Interviewer: The target is a bacterial universal stress protein: MFQRILVALDNSETSQHIFEEALSIAKLSHARLMLLHVLSDLEIGYSNVKNLDEHLDRWEEYSKKGLELLQTRQNIATYTGINTGFTQIPGSAPSTICKFAKSWKADLIIVGHQKMSPLKELARGSVSNYVMHYAPCSVLTIQTT

The starting binder is an antibody Fv: VH: QVQLQESGPGLVKPSETLSLTCTVSGFTDPIYEIHWVRQAPGKGLEWLGVIYHKGVPFYNTPFTSRLTISVDTSKNQFSLKLSSVTAADTAVYYCARVRSNYFDHWGQGTLVTVSS VL: EIVLTQSPDFQSVTPKEKVTITCRASQSVSFLLHWYQQKPDQSPKLLIKHVSRLESGIPSRFSGSGSGTDFTLTINSLEAEDAATYYCQQGNEFPFTFGQGTKLEIK

Predicted starting complex, target first:
Amino acid sequence: MFQRILVALDNSETSQHIFEEALSIAKLSHARLMLLHVLSDLEIGYSNVKNLDEHLDRWEEYSKKGLELLQTRQNIATYTGINTGFTQIPGSAPSTICKFAKSWKADLIIVGHQKMSPLKELARGSVSNYVMHYAPCSVLTIQTT
Amino acid sequence: QVQLQESGPGLVKPSETLSLTCTVSGFTDPIYEIHWVRQAPGKGLEWLGVIYHKGVPFYNTPFTSRLTISVDTSKNQFSLKLSSVTAADTAVYYCARVRSNYFDHWGQGTLVTVSS
Amino acid sequence: EIVLTQSPDFQSVTPKEKVTITCRASQSVSFLLHWYQQKPDQSPKLLIKHVSRLESGIPSRFSGSGSGTDFTLTINSLEAEDAATYYCQQGNEFPFTFGQGTKLEIK
């Protein structure tokens, strides 16, 4: 039975669904839950922003909103009786998820999986594909649209 | 006003455990993170790890087997323990606040000397 | 881990001169590069965050530029009080890493 479940989340509505599924699994397993938000500049609408100051303002706003969502989700999980922590870590999402899972000694990683064409997946890389190859533990992917 | 103050013994014998406390005050945000950084005499800065207010550490890889970072949120106290120390662990140790990804507040630092 | 290499390691400088310190990252750190000043027996002090954003209370003679892997700290008219060691730091990923430092002395 899984006891230490790491779930990777961002500020999107699809991450709300992933959180809800992870919470359900943690309840069934009586597991500890860890909510991870990986901060990267790719999440704020790409690096083609023309004004650096505006880009950095939006990135800091995104970071702050991410912490607020993590706190809200942690409160919800704790209210339902699940021992839950959170952290927000800067970096590339795939490698950061794997590094943190090892450090925290997760026995399950929950990530979203976005369907994309083989050509697009080759050009961009896939978080779920990387995590499945390099994770230090079991991985559950939750398909999003 | 944010204030950070490191404390602990200045001298530790080889093979023993270095133990430090960081007391913080003036935080108004509901969420904050405390990082530990050290600086050997005459050398550069080395990041040791981080802990969040709700208490999960992340360690720099070389220290994962020896380092423990913890928090007592009721006292706003953060602790660092480094086991099995050698002369290479002699340094000034800082606790610091990170805002997003940069260090905006540093403690005064405390020198720890590892000597027999 | 991301290695930051500063240049020069040391520079002796005349007051009112322009000083340039470079920081090169082993891989892209986007705009998550910051500069600190450390005077002897003091804690580091944040000068510039996110490449070019001057921290409150820092004199306007300090400026920063760059992106990706190559970054520059500039002191446009050096003052005697600017004698210190300067460090760059990347915040793009853990572990956070620092450059080896650049020591400035006044001639």

Where do they meet?

Designer: The light chain faces an acidic helix carrying target Asp53, Asp57 and Glu60 around Leu56 and Trp59, and reaches Asp41 in a loop. The heavy chain lies along the target strand around Thr87, beside Met34, Phe100 and Trp104. The two converge near target Ile89 and Pro90.

Numbering is sequential along each chain, and residues without a heavy-chain or light-chain label belong to the target. All structures and binding effects here are computed, and would take experiments to confirm.

Interviewer: What happens with heavy-chain Pro57Ala/light-chain Asn92Ile?

Designer: The proline has no steady target contact, while the asparagine makes a backbone-to-backbone hydrogen bond with Gly91. The mutant ranks far worse than the starting design, which remains the parent sequence. No reliable binding arrangement emerges, so contacts cannot explain the loss.

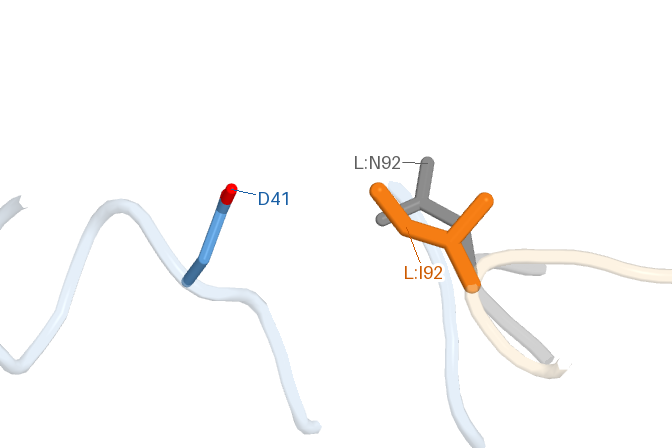
Light-chain Asn92Ile near Asp41, with the old side chain gray, the new one orange and the target blue. In every panel, a dashed line is a polar contact in that particular model; only those that persist from model to model count as bonds in the text.

Interviewer: And heavy-chain Ile31Trp/light-chain Phe31Val?

Designer: The isoleucine has no consistent partner, and the phenylalanine rests on Leu52. This pair is far inferior by the score. The antibody cannot be placed with confidence, leaving it unclear whether added bulk or the lost ring matters.

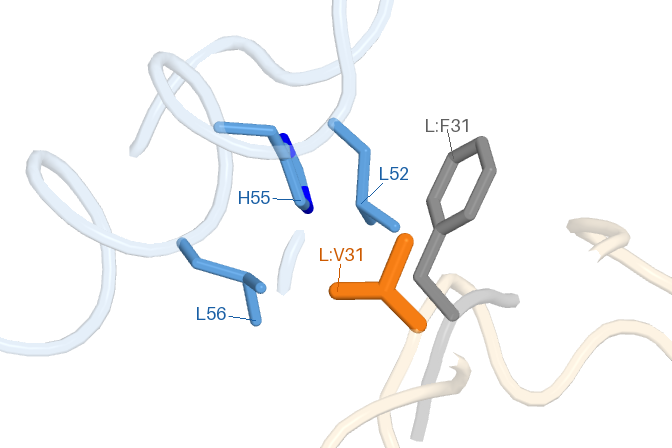
Light-chain Phe31Val beside Leu52, His55 and Leu56.

Interviewer: What about heavy-chain Phe58Gln/Asn101Phe?

Designer: The original phenylalanine lies against Ile89 and Phe100, while the asparagine only grazes Trp59. The mutant ranks better and becomes the parent sequence. Glutamine keeps just Phe100, but the new ring meets Leu39, Trp59 and Pro90, and light-chain Ser30 and Phe31 settle against Asp41. Covering that hydrophobic patch plausibly helps, although this pair alone cannot assign credit.

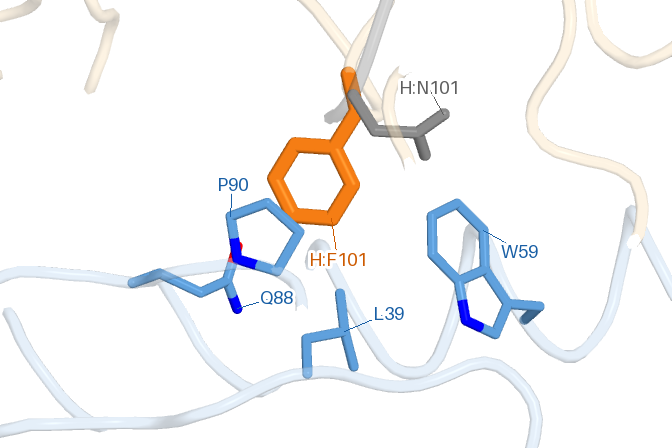
Heavy-chain Asn101Phe among Leu39, Trp59, Gln88 and Pro90.

Interviewer: How does heavy-chain Lys54Ser/Phe101Lys fare?

Designer: The old lysine brushes Gln71, Gln74 and Phe86, and the phenylalanine covers the patch just described. It ranks far worse. Serine meets Met34, while the new lysine retains only Pro90. The antibody shifts, and heavy-chain Tyr52 loses its hydrogen bond to Gln88. A charge probably suits that greasy patch poorly, though both substitutions may contribute.

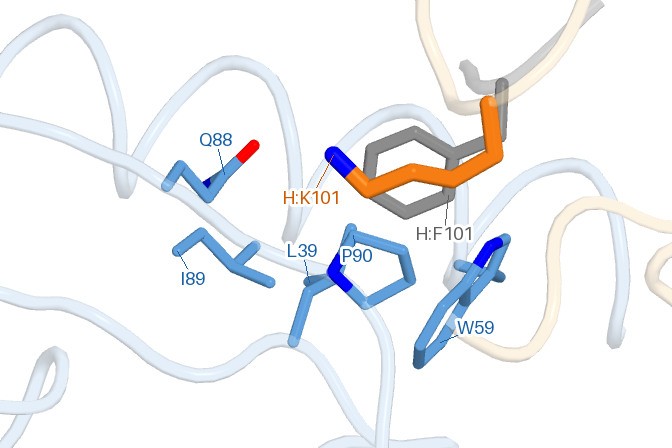
Heavy-chain Phe101Lys with Leu39, Trp59, Ile89 and Pro90.

Interviewer: What does heavy-chain Tyr52Phe do alone?

Designer: Tyrosine touches Leu67, Phe86, Thr87 and Gln88, and hydrogen-bonds to the Gln88 backbone. The mutant ranks about level with the parent sequence, which stays. Phenylalanine keeps everything except Gln88, suggesting that the hydroxyl adds little.

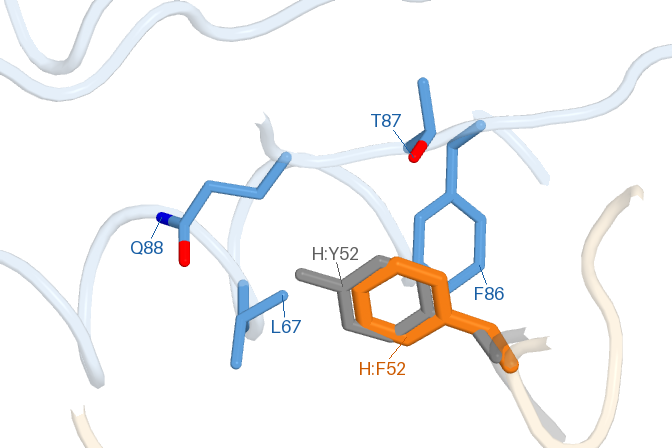
Heavy-chain Tyr52Phe beside Leu67, Phe86, Thr87 and Gln88.

Interviewer: And heavy-chain Tyr52Pro?

Designer: That replaces the same tyrosine along the strand, this time removing the aromatic ring. The result is again comparable by the score and is not kept. Proline touches only Thr87, and light-chain Phe31 leaves Asp41. Apparently even the ring's packing is dispensable.

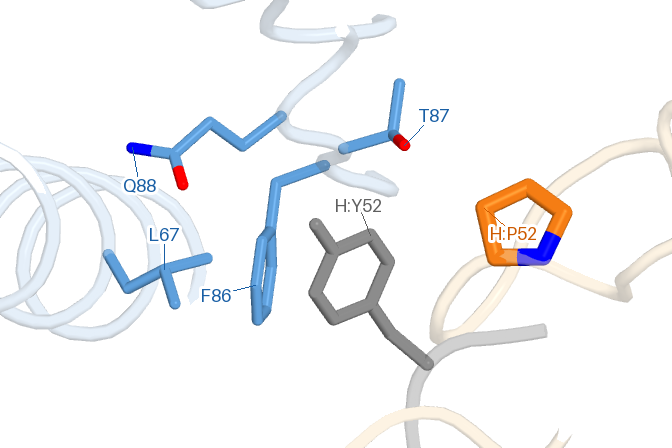
Heavy-chain Tyr52Pro beside Leu67, Phe86, Thr87 and Gln88.

Interviewer: What comes of heavy-chain Gln58Trp/light-chain Asn92Trp?

Designer: Glutamine rests on Phe100, and asparagine has its backbone bond to Gly91. The ranking is essentially unchanged, so the parent sequence stands. The heavy-chain tryptophan adds Ile89, and the light-chain one adds Asp41 while preserving the bond, which needs no particular side chain. Extra contact brings no evident benefit.

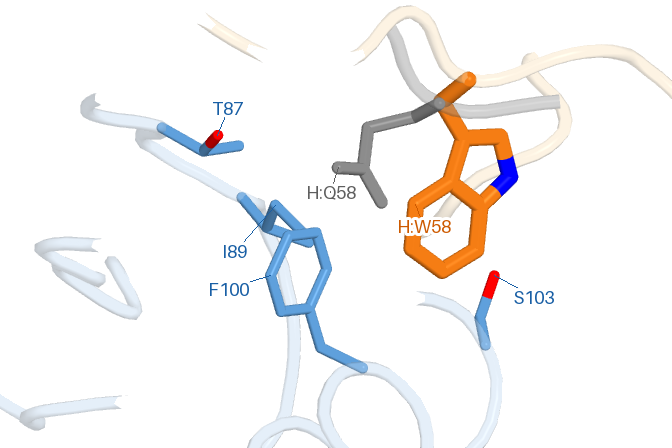
Heavy-chain Gln58Trp near Thr87, Ile89, Phe100 and Ser103.

Interviewer: How about heavy-chain Val56Tyr/light-chain Phe94Glu?

Designer: Valine touches Met34, while phenylalanine covers Ile89 and Pro90. This mutant ranks about the same and is set aside. Tyrosine adds Trp104, glutamate trades the hydrophobic packing for a backbone hydrogen bond with Lys99, and heavy-chain Tyr52 stops packing against Gln88. Gains and losses may cancel, or both may be small.

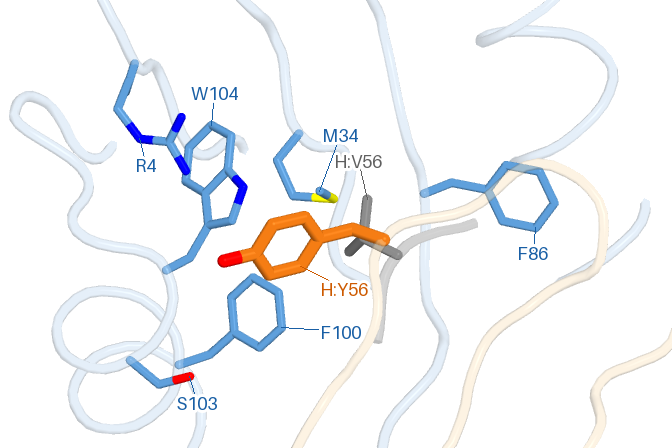
Heavy-chain Val56Tyr among Met34, Phe86, Phe100 and Trp104.

Interviewer: And heavy-chain Ser100Arg/light-chain His50Tyr?

Designer: Serine touches Trp59. Histidine lies against Leu56, Trp59 and Glu60, hydrogen-bonding to the glutamate. The pair is roughly equivalent by the score, so neither is adopted. Arginine extends to Glu60, Ser63 and Lys64, while tyrosine reproduces the histidine's contacts. No salt bridge appears, which may be why the longer reach earns nothing.

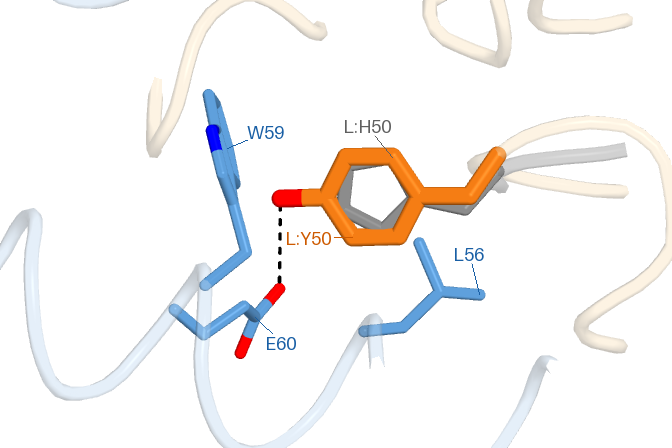
Light-chain His50Tyr against Leu56, Trp59 and Glu60.

Interviewer: What about the reversion, heavy-chain Gln58Phe?

Designer: Glutamine contacts only Phe100. Reverting ranks about the same, so glutamine stays, even though phenylalanine regains Ile89. This mutant differs from the start only by heavy-chain Asn101Phe, which identifies that substitution as the source of the earlier gain.

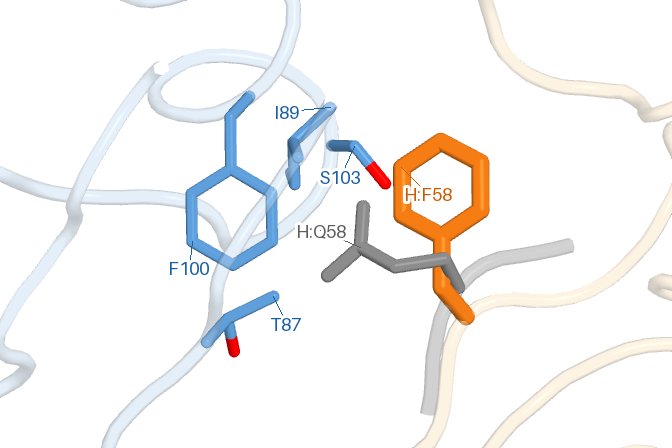
Heavy-chain Gln58Phe near Thr87, Ile89, Phe100 and Ser103.

Interviewer: How does light-chain Leu32Phe/Ser52Arg compare?

Designer: Leucine leans on Trp59, and serine has no lasting target contact. The mutant is superior by the score and becomes the parent sequence. Phenylalanine spans Ser40, Asp41 and Trp59, while arginine lies against Leu52 and forms a salt bridge with Asp53. Broader packing and a complementary charge could both help, but their shares are not separated.

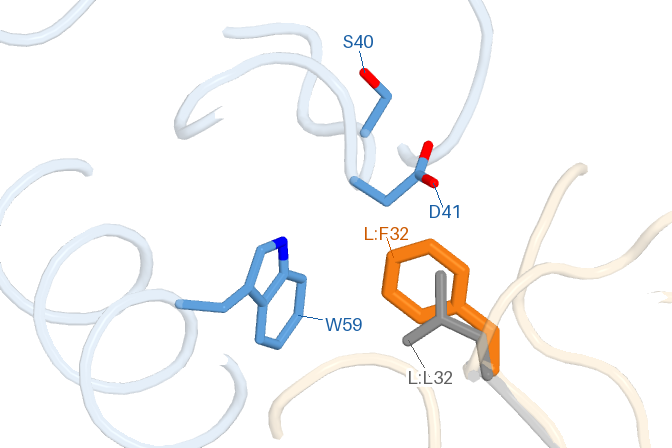
Light-chain Leu32Phe with Ser40, Asp41 and Trp59.

Interviewer: What happens with heavy-chain Tyr52Phe/light-chain Gly91Tyr?

Designer: The old tyrosine contacts Thr87 and Gln88, bonding to the latter's backbone, and glycine scarcely reaches Pro90. This ranks far worse. Phenylalanine keeps only Thr87, and the new tyrosine presses on Pro90. Light-chain Glu93 gains a salt bridge to Lys99, but packing disappears between heavy-chain Ser100 and Trp59, and between light-chain Ser30 and Asp41. Since the heavy-chain substitution is neutral in the previous parent sequence, crowding at the former glycine seems the likelier cause.

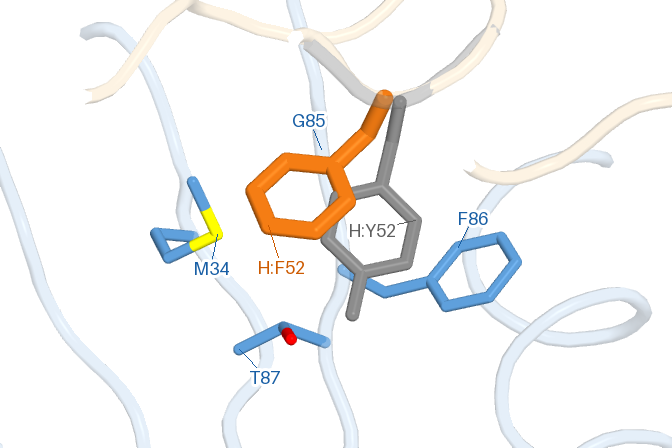
Heavy-chain Tyr52Phe near Met34, Gly85, Phe86 and Thr87, with the old binder overlaid on the new pose.

Interviewer: And heavy-chain Ser100Val/light-chain Ser30Pro?

Designer: The heavy-chain serine touches Trp59 and now hydrogen-bonds to Glu60, while the light-chain serine touches and hydrogen-bonds to Asp41. The mutant is inferior by the score. Both replacements keep the packing but lose the bonds, and heavy-chain Val56 loses contact with Phe100. Depriving those carboxylates of polar partners may be the cost.

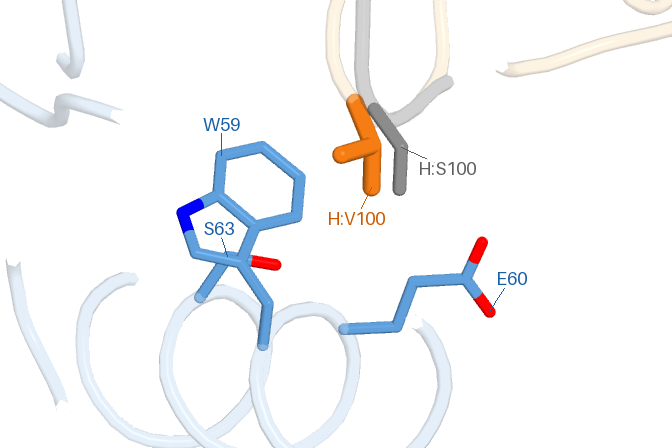
Heavy-chain Ser100Val beside Trp59, Glu60 and Ser63.

Interviewer: What about light-chain Ser30Asp/Phe94Asn?

Designer: Serine bonds to Asp41, and phenylalanine sits over Ile89 and Pro90. The pair ranks worse. The new aspartate puts a negative charge beside Asp41, and asparagine exchanges the ring's packing for a backbone hydrogen bond with Lys99. Heavy-chain Tyr52 also loses its bond to Gln88. Repulsion is a reasonable suspect, since an earlier mutant tolerates losing the same ring.

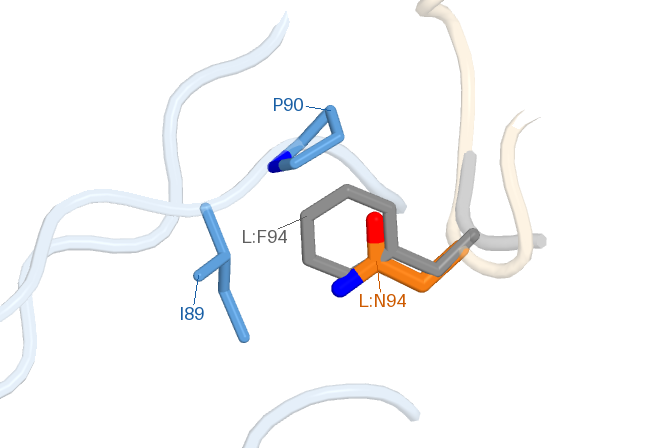
Light-chain Phe94Asn beside Ile89 and Pro90.

Interviewer: How does heavy-chain Val56Ser fare?

Designer: In this parent sequence, valine lies against Phe100 and Trp104. The mutant ranks better and is carried forward. Serine merely skims Met34 and Trp104, so the contacts do not explain the gain.

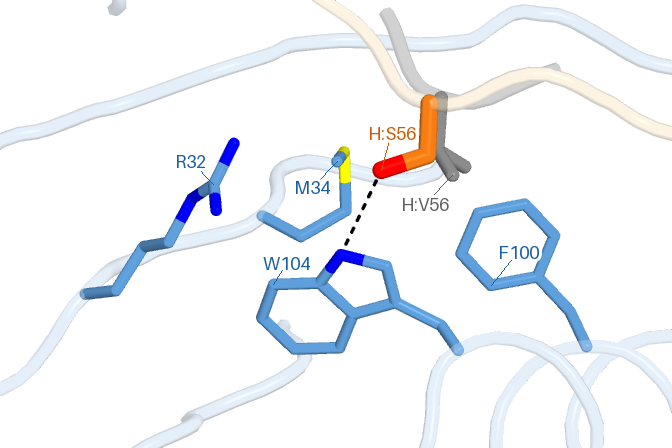
Heavy-chain Val56Ser near Arg32, Met34, Phe100 and Trp104.

Interviewer: And heavy-chain Ser100Met/light-chain Phe31Ile?

Designer: Serine touches Trp59, while phenylalanine now nestles among Asp41, His55, Leu56 and Trp59. This mutant is far inferior by the score. Methionine adds Glu60 and Ser63, and isoleucine keeps Leu56 but otherwise meets Ile44 and Tyr46. Light-chain Phe32 loses its packing with Ser40, as does light-chain His50 with Glu60. The aromatic cluster around Trp59 is probably disturbed, and either substitution could be responsible.

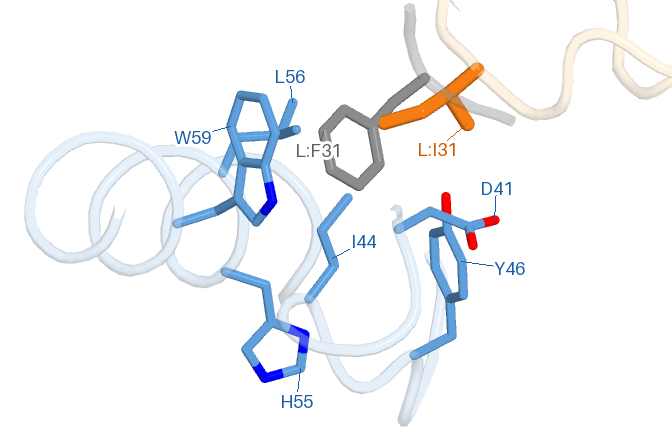
Light-chain Phe31Ile among Asp41, Ile44, Tyr46, His55, Leu56 and Trp59.

Interviewer: Which design comes out best overall?

Designer: The one carrying heavy-chain Val56Ser/Phe58Gln/Asn101Phe and light-chain Leu32Phe/Ser52Arg. It ranks far better than the start, and its interface is predicted with confidence.

Its sequence is: VH: QVQLQESGPGLVKPSETLSLTCTVSGFTDPIYEIHWVRQAPGKGLEWLGVIYHKGSPQYNTPFTSRLTISVDTSKNQFSLKLSSVTAADTAVYYCARVRSFYFDHWGQGTLVTVSS VL: EIVLTQSPDFQSVTPKEKVTITCRASQSVSFFLHWYQQKPDQSPKLLIKHVRRLESGIPSRFSGSGSGTDFTLTINSLEAEDAATYYCQQGNEFPFTFGQGTKLEIK

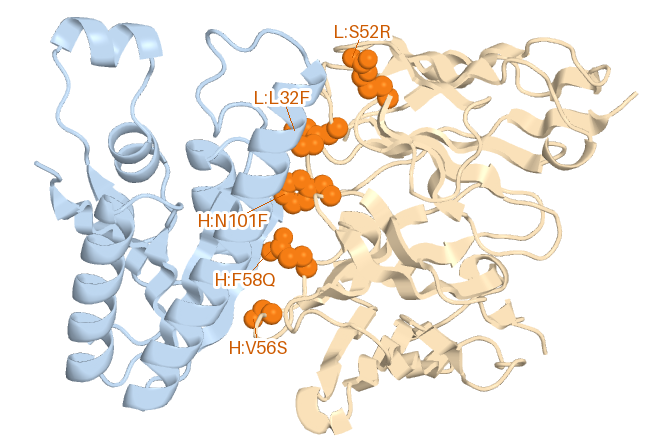
The final complex, with the target pale blue, the binder pale orange and side chains that differ from the start as orange spheres.

Interviewer: So what does this target want from a binder?

Designer: The predictions favor aromatic packing around Trp59. The clearest case is heavy-chain Phe101, which also covers Leu39, Ile89 and Pro90. Paired substitutions give less direct support for rings at light-chain 31 and 32, arginine at light-chain 52 facing Asp53, and small hydroxyl side chains at light-chain 30 and heavy-chain 100. Light-chain His50 and Arg53 supply further partners for the acidic helix, and serine is preferred to valine at heavy-chain 56.

Heavy-chain 52 and 58 tolerate quite different side chains, so more contact does not automatically mean stronger predicted binding. The features to avoid, each inferred from double mutants, are a charge at heavy-chain 101, an acid beside Asp41, and bulk at light-chain 91.